# Nanobody substitutions at the interface with a Perkinsus olseni dehydratase

The target was the very-long-chain (3R)-3-hydroxyacyl-CoA dehydratase of Perkinsus olseni.

Target sequence: MALRVSKATQSRWSTSRQMAKPIVRYYLTLYNTVQGLGWAYILHTTLGSPLFTVSPKVLTAMYLFQGLAVLEVLNAAAGIVRSNLLTTIVQVFFRDQVLYLLYRCHSTGIESHGLLPMALAWSLAETIRYPYLALHMSRRAPPALTWLRYSSFLVLYPLGVYGEMRVIYDVLPVVERDHILSVAMPNAFNFSFNYAAFLKFLLFSYPLGLLLQYKHMLRQRARHLGTPTRRH

Starting nanobody, numbered sequentially along the chain: QVQLVESGGGLVQAEGSLRLSCLVSGDADDYYYAGWYRQAPGKQREFVARINMFGRIVYADSVRGRFTISKDNSKKTLYLQMGSLQPEDTAVYYCRLKRYRGYWGQGTQVTVSS

Computed backbone of the complex, before any changes:
């Protein structure tokens, strides 16, 4: 007696070909365009700043436009974009976590050596990604932009990871001292949580996460560019 | 370039009050924080009050409830309202503004007599 996995597969293929409704498409194009302009402003202003500094205007803009990225979680949850909800949640809230830590530590006069690399990596990557997404909806993404979308991570992911790790490292003593986001027992759910320990675990995990994401993006690059990686 | 000019210091009796002003000249529309520090004779300069780029205010424990920091963006002026002054508040008070680098004013003397 054979176990039969019915995929019901032939009737399901038609749903992947449905076009987005015009109003959803306008919304997504507007969102990606606004985000693209915001991150371009961040990049431009960062490049014009004195070496080894990030202006308060840049940091304020990063809070604004990264804060607006919560809409990407909502878009995934509503099913109007083809993206994994859990992956989107993790990506958005990892960045929001780093910015929250900077927010908490500004009152202590913190100076993090990770802020400039992070601002450069994020703004460069998003200045490429958001215009690509906006133009890709109407199949008007130029070949150069597509190449940048699937090639810039080669430099920007290591740079961004370094910046993020450095920020977390620089704020960690303050998180430990002030018990930021930590939960102690007793409480209604009978558990405890040490956020500083979680951040230490994240720091150990960042190199592995970078490697996995780097391999994923190399596969995406091969798919979208159709370029053999090595030929004679 | 940014320059900071303090004013409003002087001699006052214990339990009195003073209002310090810090006029900010130059391009200082954005900053990480602005605040007040003080240095008593023979002591290290210490934090008094700070307002950050989001409007959050922090006071030193020794002045909480007695001092109030505020700013007036139209006049480009940072204020420190000091009340219930005690002789131990005697110090040179400095205005600080942090942008790319930190800027200090020249300081203004506050003396509280018993």
């Amino acid at each position: 007696m054979a176990l039969r996995v019915s995929k019901a597969t032939q009737s399901r293929w038609s749903t992947s070909r449905q076009m987005a409704k015009p109003i959803v498409r306008y919304y997504l194009t507007l969102y990606n365009t606004v985000q693209g302009l915001g991150w371009a402003y961040i990049l431009h202003t960062t490049l014009g700043s004195p070496l080894f500094t990030v202006s308060p205007k840049v940091l304020t803009a990063m809070y604004l436009f990264q804060g607006l990225a919560v809409l990407e979680v909502l878009n995934a949850a509503a099913g109007i974009v083809r993206s994994n909800l859990l992956t989107t949640i993790v990506q958005v809230f990892f960045r929001d976590q780093v910015l929250y830590l900077l927010y908490r530590c500004h009152s202590t006069g913190i100076e993090s050596h990770g802020l400039l690399p992070m601002a450069l990596a994020w703004s460069l990557a998003e200045t490429i990604r958001y215009p690509y997404l906006a133009l890709h909806m109407s199949r008007r993404a130029p070949p150069a932009l597509t190449w940048l979308r699937y090639s810039s991570f080669l430099v920007l992911y290591p740079l961004g990871v370094y910046g993020e790790m450095r920020v977390i490292y620089d704020v960690l003593p303050v998180v430990e001292r002030d018990h930021i986001l930590s939960v102690a027992m007793p409480n209604a759910f009978n558990f405890s949580f040490n956020y500083a320990a979680f951040l230490k675990f994240l720091l150990f995990s960042y190199p592995l996460g970078l490697l996995l994401q780097y391999k994923h993006m190399l596969r995406q690059r091969a798919r979208h560019l159709g370029t053999p990686t090595r030929r004679h | 370039q940014v320059q900071l000019v303090e004013s409003g210091g002087g001699l006052v009796q214990a339990e009195g009050s003073l209002r310090l002003s810090c006029l900010v000249s130059g391009d200082a529309d954005d900053y990480y924080y602005a605040g007040w520090y003080r240095q008593a004779p023979g002591k290290q300069r210490e934090f008094v009050a700070r307002i950050n780029m989001f409007g959050r205010i922090v006071y030193a424990d020794s002045v909480r409830g007695r001092f109030t920091i505020s700013k007036d963006n139209s006049k480009k002026t940072l204020y420190l309202q000091m009340g219930s002054l005690q002789p131990e508040d005697t110090a040179v008070y400095y205005c600080r503004l942090k942008r790319y680098r930190g800027y200090w004013g020249q300081g203004t003397q506050v003396t509280v007599s018993s």

All structures and binding effects were computed, and experiments might show otherwise.

## CDR3 beside target Thr53 and Glu111

With K98Y/Y100E, the binder was predicted to bind the target more readily. Tyr98 gave up the lysine's salt bridge to target Glu111 but lay against both Glu111 and His106. Glu100 touched only target Thr53, where the tyrosine had also reached Pro50 and Ser55. Binder Tyr33 gained hydrogen bonds to target Glu111 and the Gly109 backbone, while binder Met53 and Arg56 lost some packing. Neither substitution could be credited alone. The variant became the template, the best design so far and the basis for further substitutions.

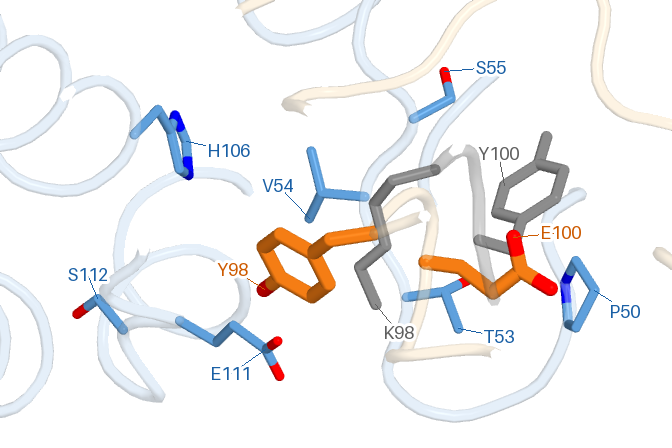
K98Y/Y100E near target Thr53, His106 and Glu111, with old side chains gray, new ones orange and target residues blue. Only one of the repeated predictions is pictured each time, with dashes for its possible hydrogen bonds; only those that persist from model to model count as bonds in the text.

## CDR1 and CDR2 aromatics and their surroundings

For Y33L, the predicted verdict was worse binding. Tyr33 had packed against and hydrogen-bonded to target Gly109 and Glu111, whereas the leucine variant could not be placed reliably. A branched aliphatic group may have been a poor replacement for a flat ring against this loop.

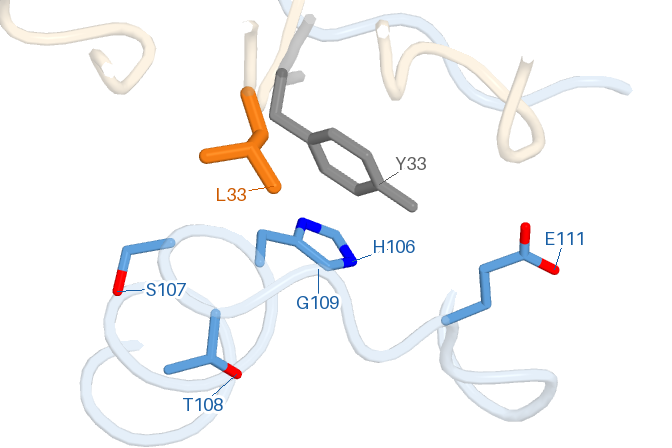
Y33L beside target His106, Gly109 and Glu111.

The F54E/Y98N complex was modelled as far less tight than the template's. Phe54 had rested on target Tyr63 and Tyr103, and Tyr98 on target His106 and Glu111. With both rings replaced by smaller polar groups, no dependable binding mode emerged. Lost packing was a likely cause, at either site or both.

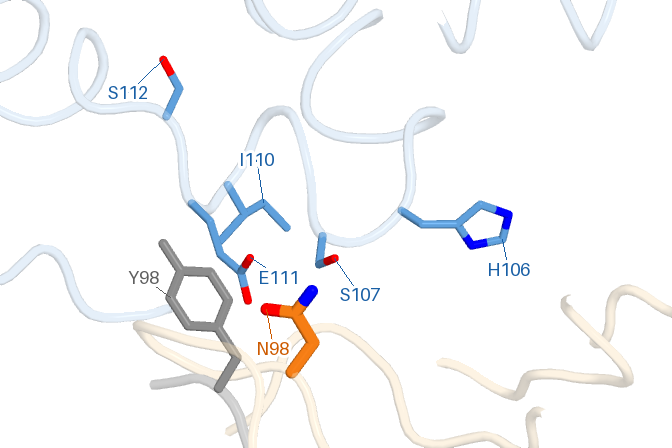
Y98N with target His106, Glu111 and Ser112.

Carrying Y33N/R56S, the binder was expected to bind far less readily, and its position on the target was uncertain. Asn33 removed the ring beside target Gly109 and Glu111, while Arg56 had only grazed target Tyr103 and Ser107. This suggested position 33 as the larger loss, although the step did not isolate it.

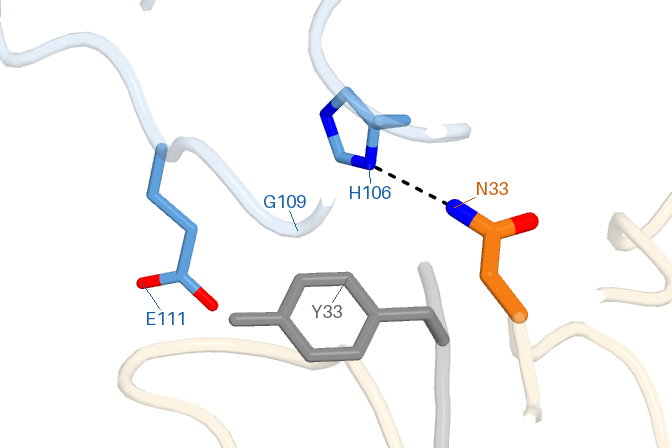
Y33N next to target His106, Gly109 and Glu111.

Predicted binding worsened greatly with Y32L/R99E. Tyr32 had nestled among target Ser55, Pro56, Leu59, His106 and Leu115, and Arg99 had leaned on target Pro56. The variant had no convincing placement. Leucine may have filled the ring's site poorly, but the charge reversal at binder position 99 could also have contributed.

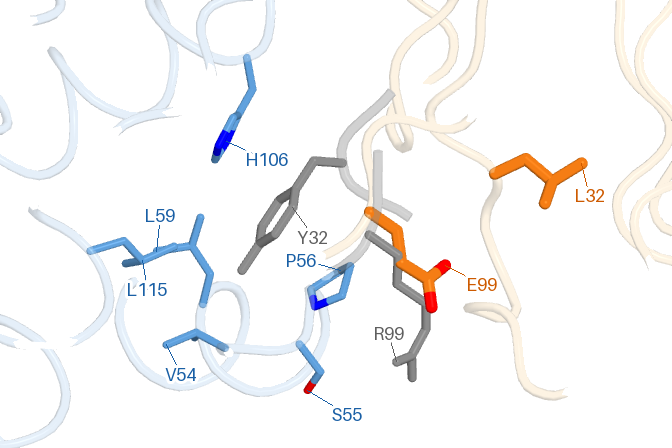
Y32L/R99E laid onto the template's pose, near target Pro56, Leu59 and His106.

The Y33F complex was computed to be about as tight as the template's. Phe33 lost the hydrogen bonds to target Gly109 and Glu111 but packed against His106 and Gly109. Binder Arg96 gained a hydrogen bond to the target Gly109 backbone, and binder Asp30 lost one to the target Lys57 backbone. Set beside Y33L, this implied that the ring mattered more than its hydroxyl. The template kept Tyr33.

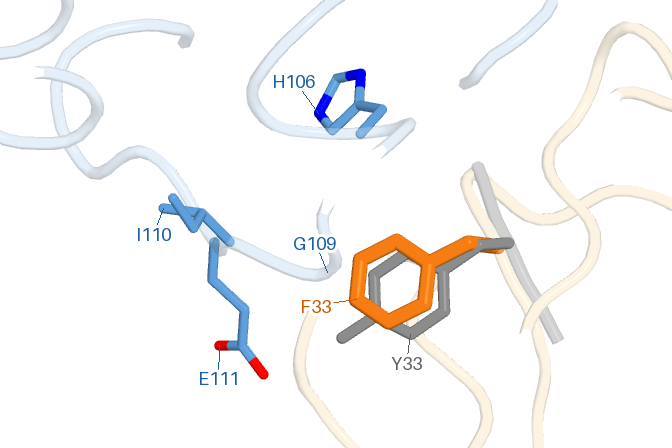
Y33F alongside target His106, Gly109, Ile110 and Glu111.

With Y32T/E100L, the binder was predicted to engage the target far less readily. Threonine was probably too short to span the Tyr32 site between target Pro56 and His106, and leucine replaced a glutamate that had touched target Thr53. No reliable complex was obtained, and the two effects could not be separated.

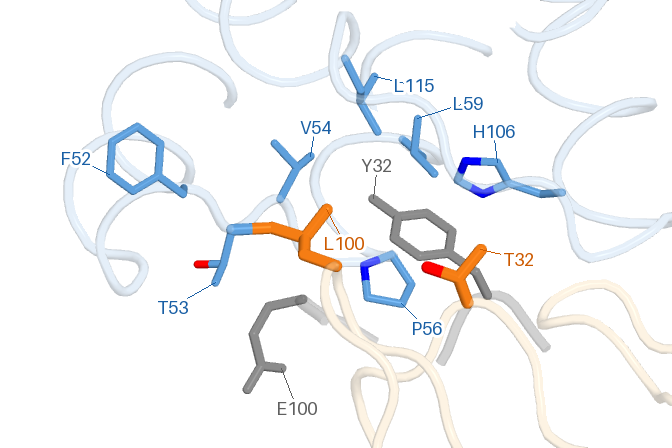
Y32T/E100L with target Thr53, Pro56, Leu59 and His106.

For Y32F, the computed verdict was improved binding. Phe32 gave up hydrogen bonds to the backbone of target Val54 and Ser55, kept all of the tyrosine's packing partners and added Val54 to them. Binder Met53 and Arg56 regained contact with target Thr60 and Tyr103, respectively. In this largely nonpolar site, the hydroxyl's bonds may not have repaid the cost of removing it from water. Y32F entered the template.

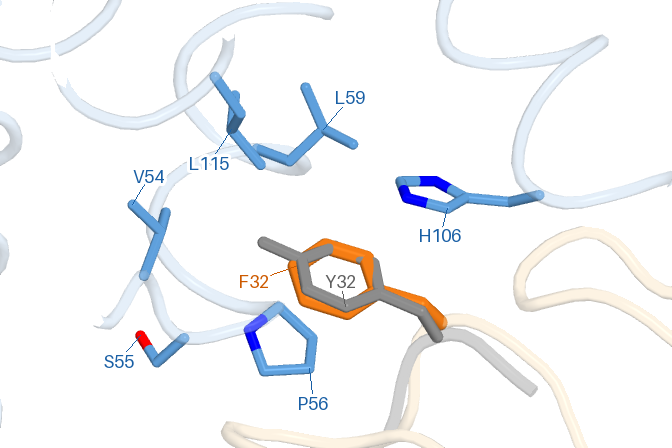
Y32F among target Val54, Ser55, Pro56, Leu59, His106 and Leu115.

## The target segment from His106 to Glu111

The R50Q/E100D complex was predicted to be far less tight than the template's. Arg50 had hydrogen-bonded to the backbone of target Ser107 and Thr108. Gln50 bonded to that of His106, Ser107 and Gly109, and Asp100 kept the contact with target Thr53. However, binder Tyr33 lost its bond to target Glu111, and binder Tyr98 no longer lay against target His106. These modest shifts did not fully explain so large a decline.

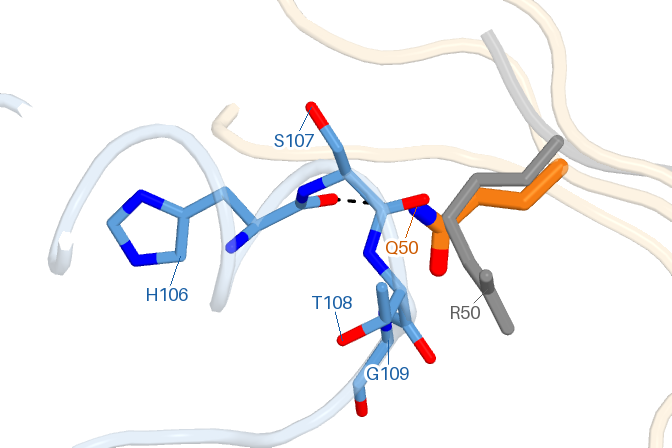
R50Q beside target His106, Ser107, Thr108 and Gly109.

Bearing Y98V, the binder was expected to bind far less readily. Tyr98 had covered target His106 and Glu111, whereas valine scarcely reached Glu111. Binder Tyr33, Arg50 and Arg99 also lost packing contacts. This single substitution suggested that the large side chain at position 98 both supplied contact surface and helped seat its neighbours.

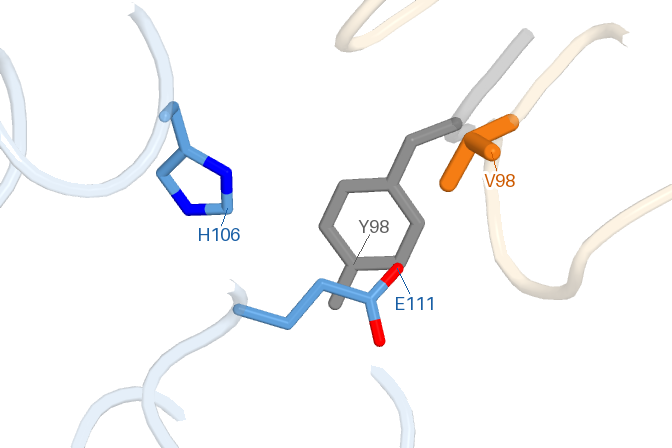
Y98V with target His106 and Glu111.

Modelled binding improved with Y33F/V58Q. Phe33 shed the hydrogen bonds to target Gly109 and Glu111, stayed against His106 and Gly109, and added Ile110. Gln58 brushed target Ser107 and Thr108, little more than valine had done, and binder Met53 shifted from target Thr60 to Pro56. Because Y33F alone had been neutral in an earlier template, the gain could have reflected Gln58, the presence of Phe32 or the combination. Both substitutions were carried forward.

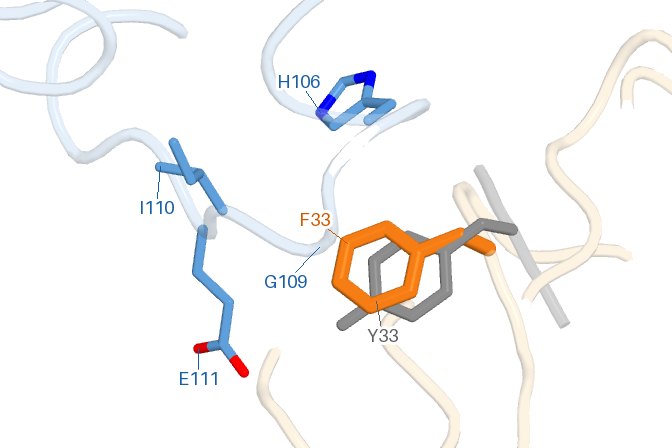
Y33F near target His106, Gly109, Ile110 and Glu111.

The Y31D/R50K complex was computed to be far less tight than the template's, and its geometry was unresolved. Tyr31 had made only glancing contact with target Pro56, while Arg50 had bonded to the backbone of target Ser107 and Thr108 at a helix end. Lysine keeps the charge but lacks arginine's flat group of hydrogen-bond donors. A need for that group would also fit the Gln50 result, although neither replacement was tested alone.

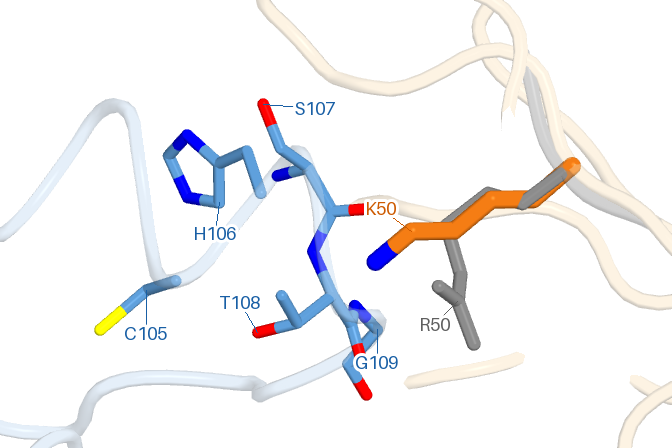
R50K laid onto the template's pose, beside target Ser107, Thr108 and Gly109.

## CDR1 and CDR2 across the target helices

With F32T/R99I, the binder was predicted to bind far less readily, and no trustworthy arrangement was found. Phe32 had contacted target Ser55, Pro56, Leu59, His106 and Leu115, whereas Arg99 had no persistent partner in this template. Exchanging the ring for a small polar side chain was therefore the likelier cause.

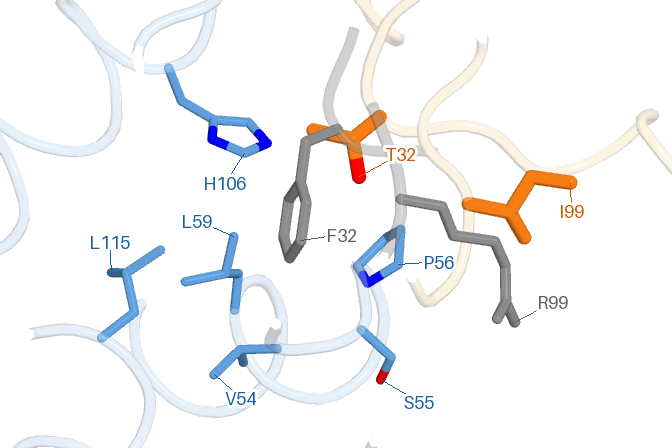
F32T/R99I with target Pro56, Leu59, His106 and Leu115.

For F32I/F54Q, the predicted verdict was much worse binding. The step removed one ring from the site around target Leu59 and another from target Tyr63 and Tyr103, leaving the binder without a clear orientation. As with leucine, hydrophobicity alone may not have sufficed at position 32, but Gln54 confounded that reading.

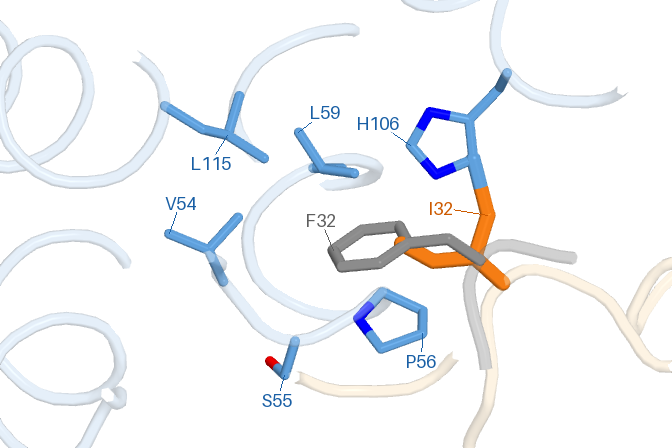
F32I amid target Val54, Pro56, Leu59 and His106.

The F32Y/N52D complex was modelled as less tight than the template's. Tyr32 restored the backbone hydrogen bonds to target Val54 and Ser55 with unchanged packing. Asp52 lost the asparagine's hydrogen bond to target Ser107 and only skimmed that helix. The result agreed with the earlier preference for Phe32, though the lost bond and new charge at position 52 may also have mattered.

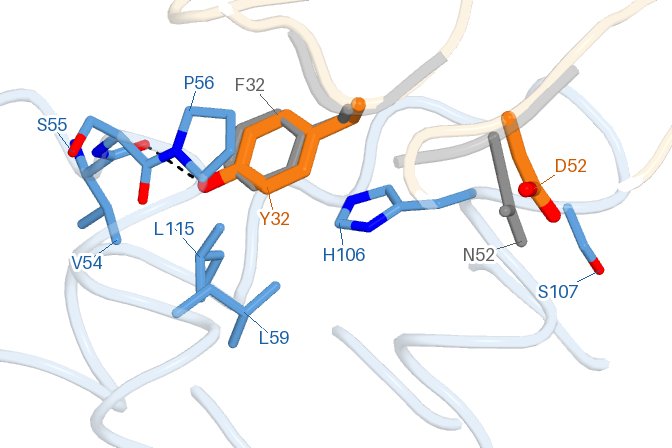
F32Y/N52D near target Val54, Ser55, His106 and Ser107.

Carrying F33G/R56W, the binder was expected to bind far less readily and could not be positioned with confidence. Glycine removed the side chain that had met target His106, Gly109 and Ile110, and may have loosened CDR1. Tryptophan added bulk where Arg56 had met target Tyr103. Either change could have contributed.

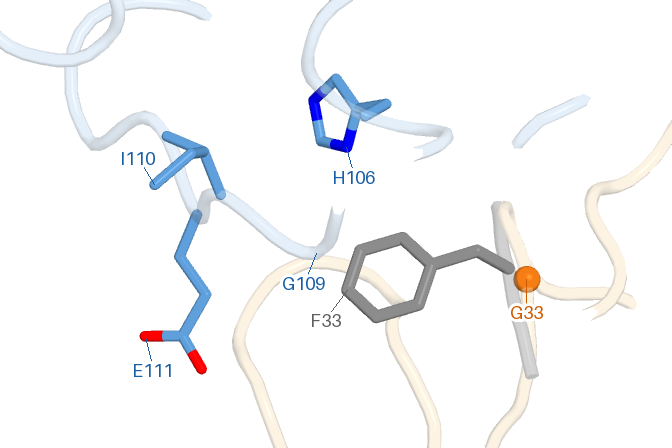
F33G beside target His106, Gly109 and Ile110.

Predicted binding improved with A28I/R56V. Neither alanine nor isoleucine at position 28 held a lasting target contact. Arg56 had packed against target Tyr103 but sat near the like charge of target Arg104, while Val56 only lightly touched Tyr103. Binder Arg99 gained contact with target Thr53, and binder Asp30 lost contact with target Pro56. Relief of charge repulsion was a plausible explanation, but it was not isolated. Both substitutions were kept.

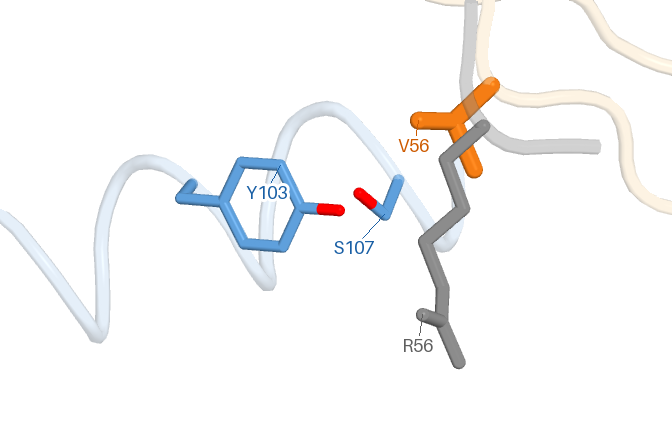
R56V with target Tyr103 and Ser107.

## The whole interface

The best design carried A28I/Y32F/Y33F/R56V/V58Q/K98Y/Y100E. It was predicted to bind far better than the starting nanobody, through a confidently modelled interface.

Final sequence: QVQLVESGGGLVQAEGSLRLSCLVSGDIDDYFFAGWYRQAPGKQREFVARINMFGVIQYADSVRGRFTISKDNSKKTLYLQMGSLQPEDTAVYYCRLYRERGYWGQGTQVTVSS

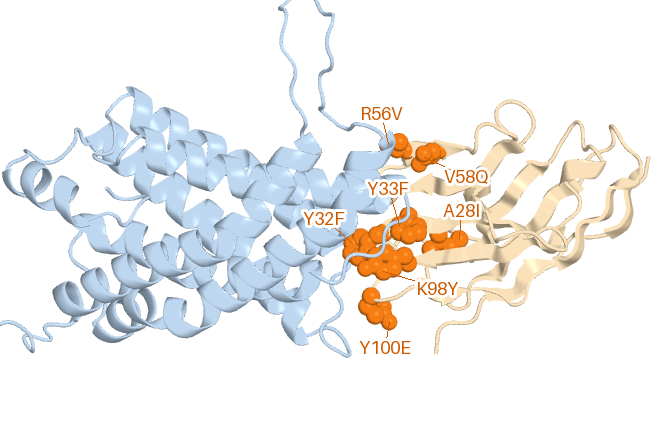
The final complex, with the target pale blue, the binder pale orange and side chains that differ from the start as orange spheres.

The predictions favored a cluster of binder aromatics around target His106. Position 32 did best with phenylalanine, in the site lined by target Val54, Pro56, Leu59 and Leu115. Position 33 accepted phenylalanine or tyrosine against target Gly109, and position 98 favored tyrosine against target His106 and Glu111. Separately, binder Phe54 covered target Tyr63 and Tyr103.

Polar contacts bordered this cluster. Binder Arg50 bonded to the backbone of target Ser107 and Thr108, binder Asn52 bonded to target Ser107, and binder Arg96 formed a salt bridge with target Glu111. Support for keeping Arg50, Asn52 and Phe54 came only from paired substitutions, and Arg96 was never varied.

The predictions disfavored designs that replaced the interface rings with small, polar or aliphatic side chains, or Arg50 with lysine or glutamine. More tentatively, they favored a small neutral residue at binder position 56 over a positive charge near target Arg104.